Scientist: The target is a DUF4180 domain-containing protein from Bacteroidales: MKEKSIISHQADGQTFLEVLSEKQFIGSVQDALDLIGEFFGQYYDGIIIHEHSISPRFFELKTRLAGDILQKFSNYHLRLAIVGDWSKYTSHSLAAFIVESNRGRMVNFATSTEEAVALLSRFK

The starting antibody Fv, with its heavy chain (HC) and light chain (LC) each numbered sequentially, is: VH: QVQLVQSGAEVKKPGSSVKVSCKASGYTFNEKDIEWVRQAPGQGLEWMGIIYMILGGADYNQRFKGRVTITADESTSTAYMELSSLRSEDTAVYYCARGGYEGYSGIDLWGQGTLVTVSS VL: DIVMTQTPLSLSVTPGQPASISCRSSQSLVDDEGYTYLHWYLQKPGQSPQLLIYEVSNRFSGVPDRFSGSGSGTDFTLKISRVEAEDVGVYYCMQSSDDTSTFGQGTKLEIK

Colleague: The structures and binding effects may be plausible, but all are computed rather than measured.

Scientist: What does HC Y104G + LC V30L do?

Colleague: The predicted effect is positive, and this mutant becomes the parent. In CDR-H3, HC Y104 only grazes target K62 and T63, whereas the glycine makes a backbone hydrogen bond to target R64. That arginine also gains a salt bridge with HC E35 and a backbone hydrogen bond from HC S105. HC E31 trades its bond to R64 for packing on target Q71, and HC I50 and S105 stop packing against target K62. Removing the ring may let the loop settle around R64, though LC V30L, which has no lasting contact before or after, could contribute.

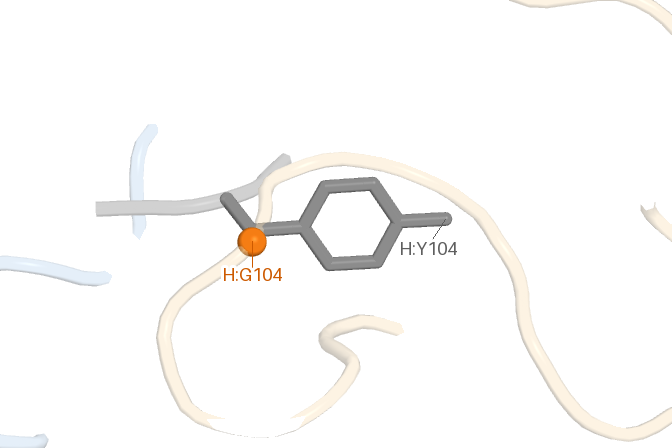
HC Y104G, with the old binder laid onto the new pose, the old side chain in gray and the new residue in orange; target residues, blue in close-ups, are too distant to appear here. In every panel, a dashed line is a polar contact in that particular model; a bond that most other predictions lack is treated as absent in the text.

Scientist: What about HC D33W + G104W?

Colleague: The predicted effect is strongly negative. No reliable pose emerges, so the new contacts are unknown. In the parent, HC D33 in CDR-H1 lies beside target R64 and HC G104 bonds to it. Bulky indoles might crowd that arginine, which also loses a nearby negative charge.

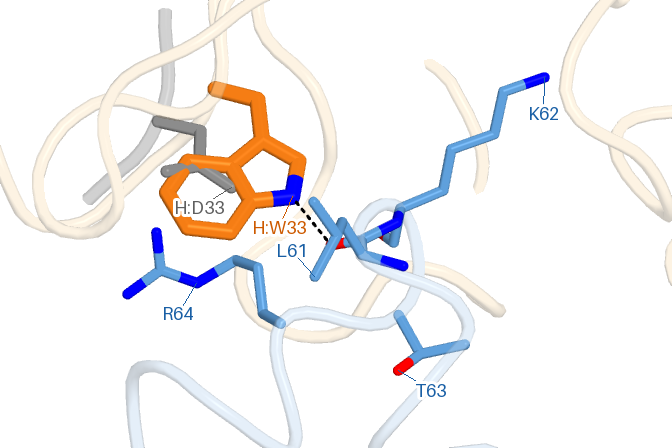
HC D33W with target L61, K62, T63 and R64.

Scientist: And HC D33S + LC Y37F?

Colleague: This is also strongly negative in the prediction, with no convincing complex. In CDR-L1, the parent's LC Y37 hydrogen-bonds to target R57 and rests against T63. Phenylalanine lacks the hydroxyl, and serine removes the charge near target R64. Either loss could matter.

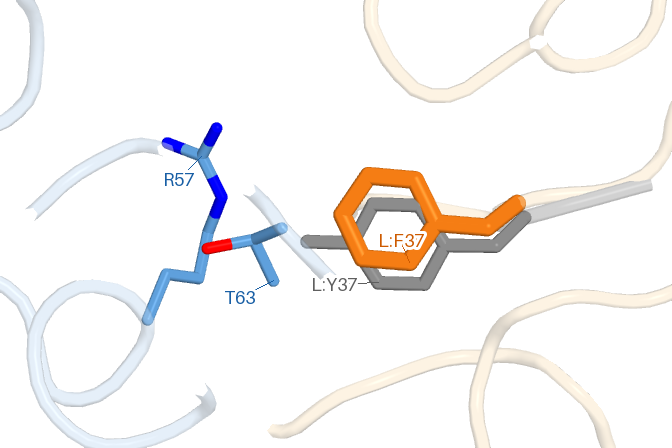
LC Y37F laid onto the parent's pose, with target R57 and T63.

Scientist: How does HC I54L + S105W fare?

Colleague: It has a negative predicted effect. HC I54 in CDR-H2 lies against target G67 and Q71, while leucine keeps only G67. HC W105 has no stable contact, so the backbone bond to target R64 goes, as does the HC E35 salt bridge. HC E31 regains its bond to R64, but HC E102 comes close to the like charge of target D68. Poorer coordination of the arginine may be part of the cost.

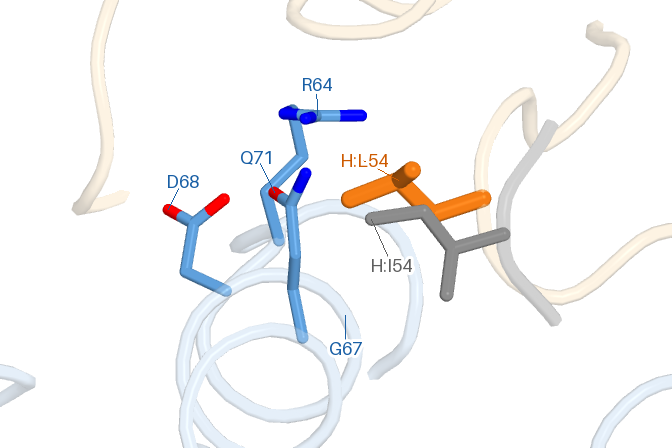
HC I54L with target R64, G67, D68 and Q71.

Scientist: What happens with HC I50F + Y52G?

Colleague: A large negative effect is predicted, and the binder cannot be placed with confidence. In the parent's CDR-H2, HC Y52 covers target L61 and K62, while HC I50 just brushes R64. Glycine removes that aromatic surface, and a ring at HC position 50 apparently cannot replace it, or does harm of its own.

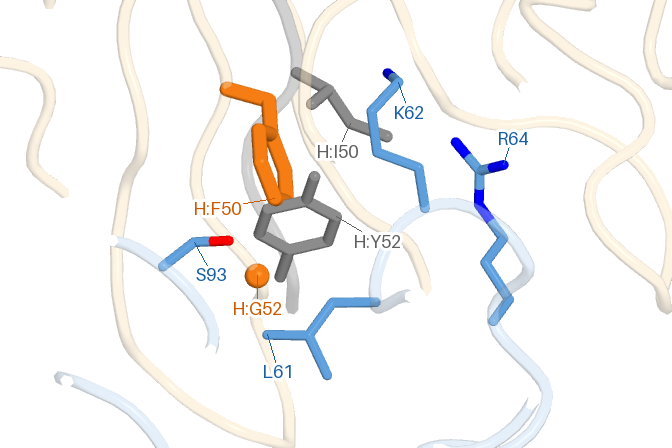
HC I50F + Y52G with target L61, K62, R64 and S93.

Scientist: What of HC G103E + LC E33D?

Colleague: The prediction is sharply negative. LC E33 in CDR-L1 hydrogen-bonds to target Q24 and S55 and packs against S55 and P56. Aspartate, a methylene shorter, loses those bonds and sits against target P56 and R57, near acidic E60, which LC D31 also approaches. Lost reach and repulsion are plausible causes. HC G103 skims target T63 and D68, and its replacement finds no steady partner.

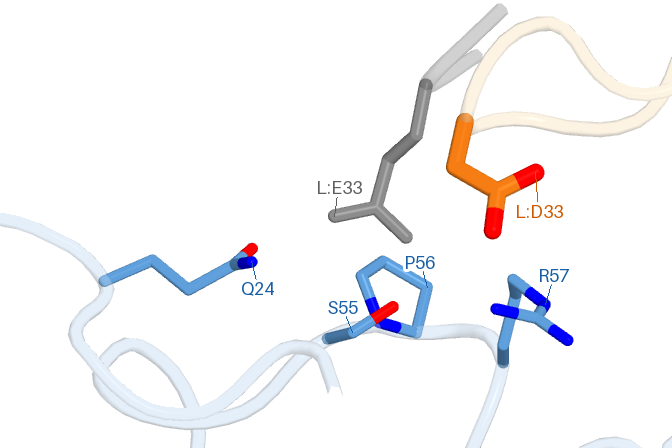
LC E33D with target Q24, S55, P56 and R57.

Scientist: And HC G100Q + G104E, both in CDR-H3?

Colleague: Their predicted effect is negative. HC position 100 stays in marginal contact with target R64, but HC E104 loses the glycine's backbone bond to it, and HC S105 loses its own. Glycine at 104 may allow a loop shape that other residues resist, although this pair does not isolate it.

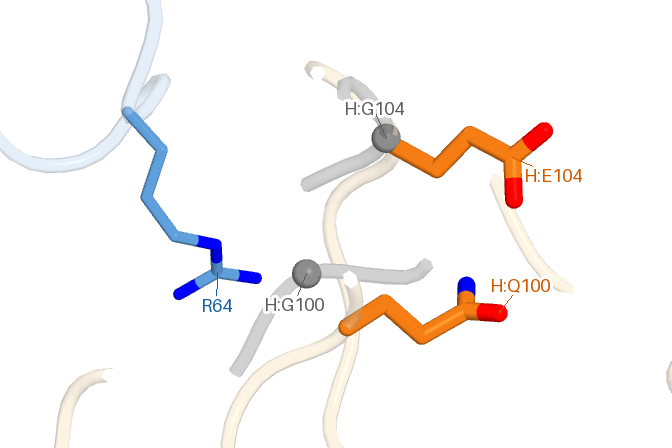
HC G100Q + G104E with target R64.

Scientist: What does HC D33Q + LC E33Q give?

Colleague: It gives a strongly negative predicted effect, with no dependable pose. Both acids become neutral amides, one beside target R64 and the other where the parent bonds to target Q24 and S55. Glutamine can still hydrogen-bond, so charge may matter at one or both sites.

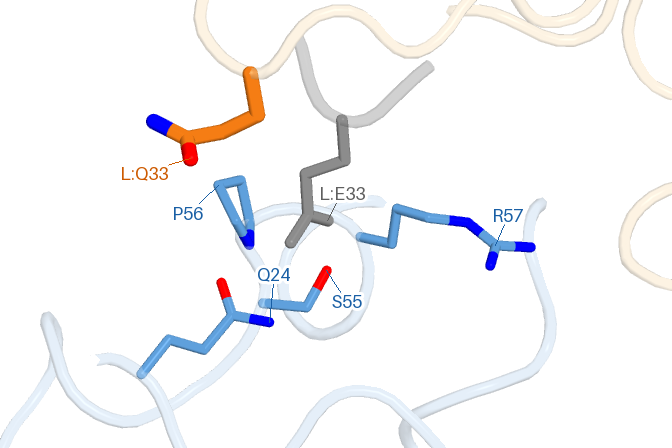
LC E33Q with target Q24, S55, P56 and R57.

Scientist: How about HC G100R + LC S96P?

Colleague: That comes out negative in the prediction. In CDR-L3, proline packs against target K62, which serine hardly reaches. HC R100 only grazes target R64, as glycine does, but the HC S105 backbone bond to R64 disappears. A positive charge so near that arginine may be unwelcome.

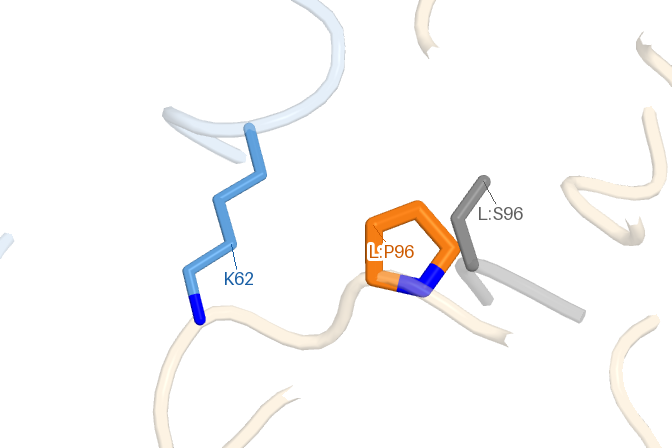
LC S96P with target K62.

Scientist: And HC I50L + G100A?

Colleague: The predicted effect is negative. Both original residues lie at the fringe of target R64. Alanine stays there, while leucine packs against target K62. Again the HC S105 bond to R64 is lost, suggesting that extra packing on the lysine does not make up for it.

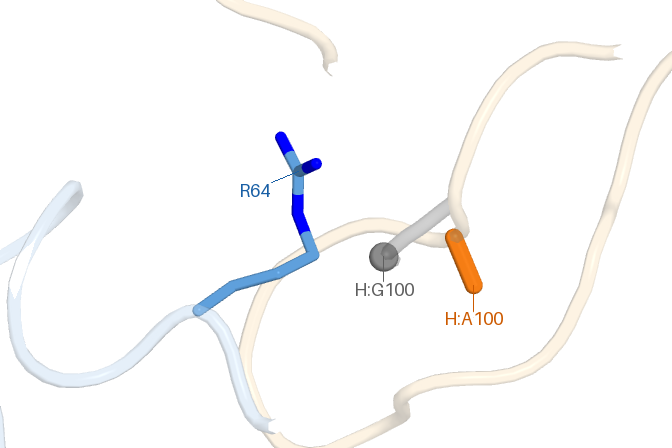
HC G100A with target R64.

Scientist: What comes of HC I54V + G100S?

Colleague: The predicted effect is about neutral, so the parent stays. Valine keeps the contact with target G67 and gives up Q71, while serine remains marginal to target R64. The HC S105 bond survives. Packing on Q71 from HC position 54 therefore looks dispensable, unless the mutations offset each other.

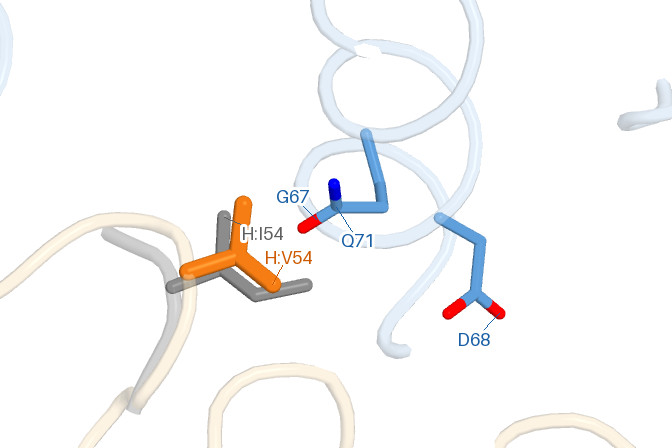
HC I54V with target G67, D68 and Q71.

Scientist: What about HC G57L + I107L?

Colleague: Here the predicted effect is positive, and both mutations pass into the new parent. HC G57 in CDR-H2 has no lasting contact, but leucine reaches target A96 and F97, a nonpolar helical patch suited to an aliphatic side chain. HC D59 shifts its hydrogen bond from target S93 to H92, while HC L55 loses target A66 and HC E31 loses Q71. The new hydrophobic packing is the likeliest explanation, though HC I107L, without steady contact before or after, could act through CDR-H3.

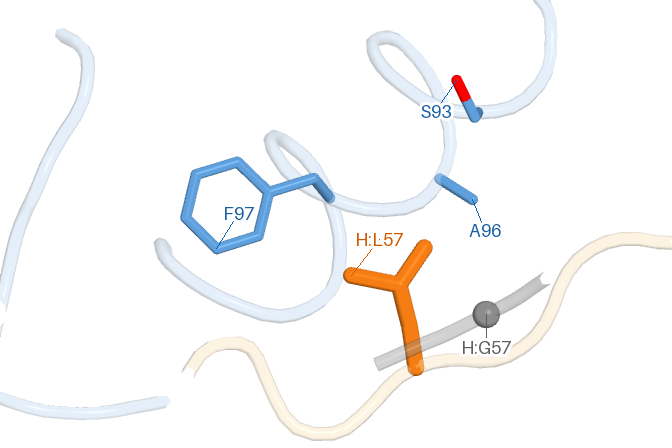
HC G57L with target S93, A96 and F97.

Scientist: How does LC Y37N + T100P do?

Colleague: Its predicted effect is heavily negative. Asparagine loses the tyrosine's hydrogen bond to target R57 and its packing on T63. In CDR-L3, proline loses threonine's faint contact with target K62. Neighboring LC D99 gives up its backbone bond to K62 and its hold on target S91, perhaps because proline reshapes the loop. New salt bridges, from LC D31 to target R57 and LC D99 to K62, do not compensate.

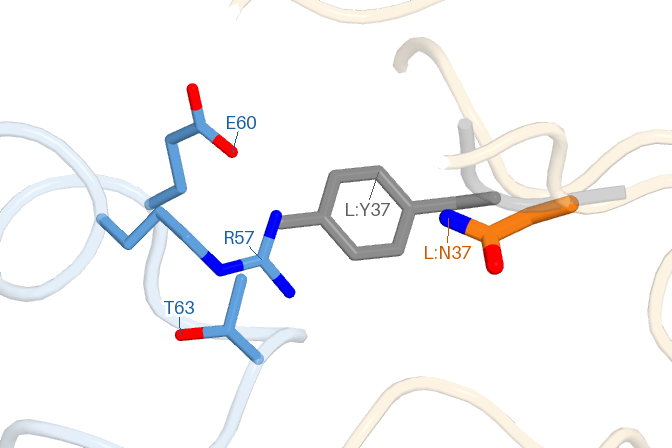
LC Y37N with target R57, E60 and T63.

Scientist: And HC T28S + G100Q?

Colleague: The prediction is positive, making this mutant the parent. HC position 28 in CDR-H1 has no stable contact either way, and glutamine, like glycine, only brushes target R64. HC L55 regains target A66, but the contacts do not really explain the gain. HC G100Q also appears in the negative mutant with G104E, which casts suspicion on G104E, although the parents differ.

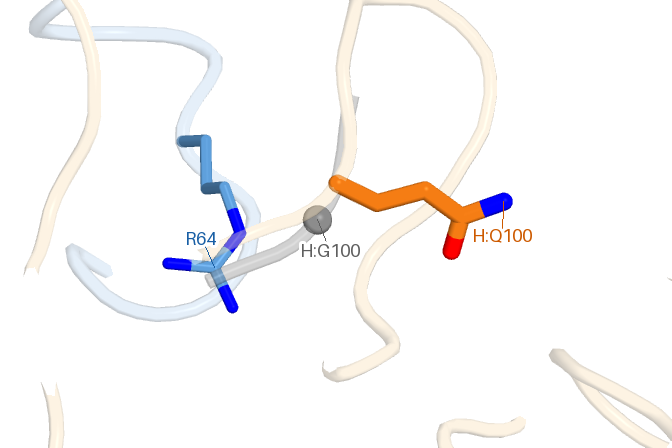
HC G100Q with target R64.

Scientist: What does HC Y52V + LC E33T do?

Colleague: The predicted effect is strongly negative, and no trustworthy pose results. Valine offers less surface than the tyrosine lying on target L61 and K62. Threonine lacks the charge and reach of the glutamate bonded to target Q24 and S55. Either could be responsible.

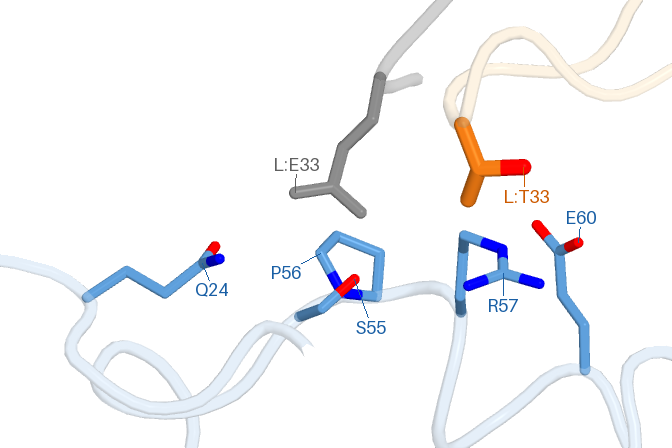
LC E33T with target Q24, S55, P56, R57 and E60.

Scientist: Which design is best overall?

Colleague: It is HC T28S + G57L + G100Q + Y104G + I107L with LC V30L. Its predicted effect relative to the start is strongly positive, and its interface is modelled with confidence. The sequence is: VH: QVQLVQSGAEVKKPGSSVKVSCKASGYSFNEKDIEWVRQAPGQGLEWMGIIYMILGLADYNQRFKGRVTITADESTSTAYMELSSLRSEDTAVYYCARGQYEGGSGLDLWGQGTLVTVSS VL: DIVMTQTPLSLSVTPGQPASISCRSSQSLLDDEGYTYLHWYLQKPGQSPQLLIYEVSNRFSGVPDRFSGSGSGTDFTLKISRVEAEDVGVYYCMQSSDDTSTFGQGTKLEIK

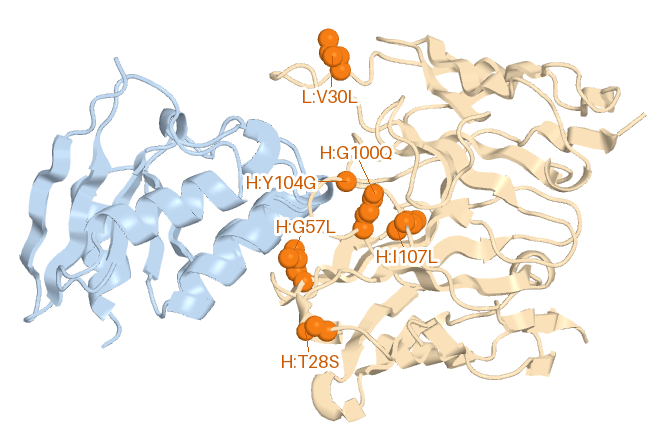
The final complex, with the target pale blue, the binder pale orange and side chains that differ from the start as orange spheres.

Scientist: So what does this target want from a binder?

Colleague: The predictions favor surrounding target R64 with acids at HC D33 and E35 and backbone bonds from HC S105 and G106, with glycine at HC 104. Target K62 takes hydrogen bonds from LC S101 and the backbone of LC D98 and D99, and aromatic packing from HC W47 and Y52. Aliphatic residues at HC 54, 55 and 57 suit the helical surface around target L61, A66, G67, A96 and F97. A full-length glutamate at LC 33 reaches target Q24 and S55, while LC Y35 and Y37 cover target R57 and T63.

The predictions disfavor replacing HC D33, shrinking HC Y52, altering LC E33 or Y37, and disturbing the backbone bonds to target R64 or K62. Because the mutations come in pairs, these preferences for single positions remain inferences.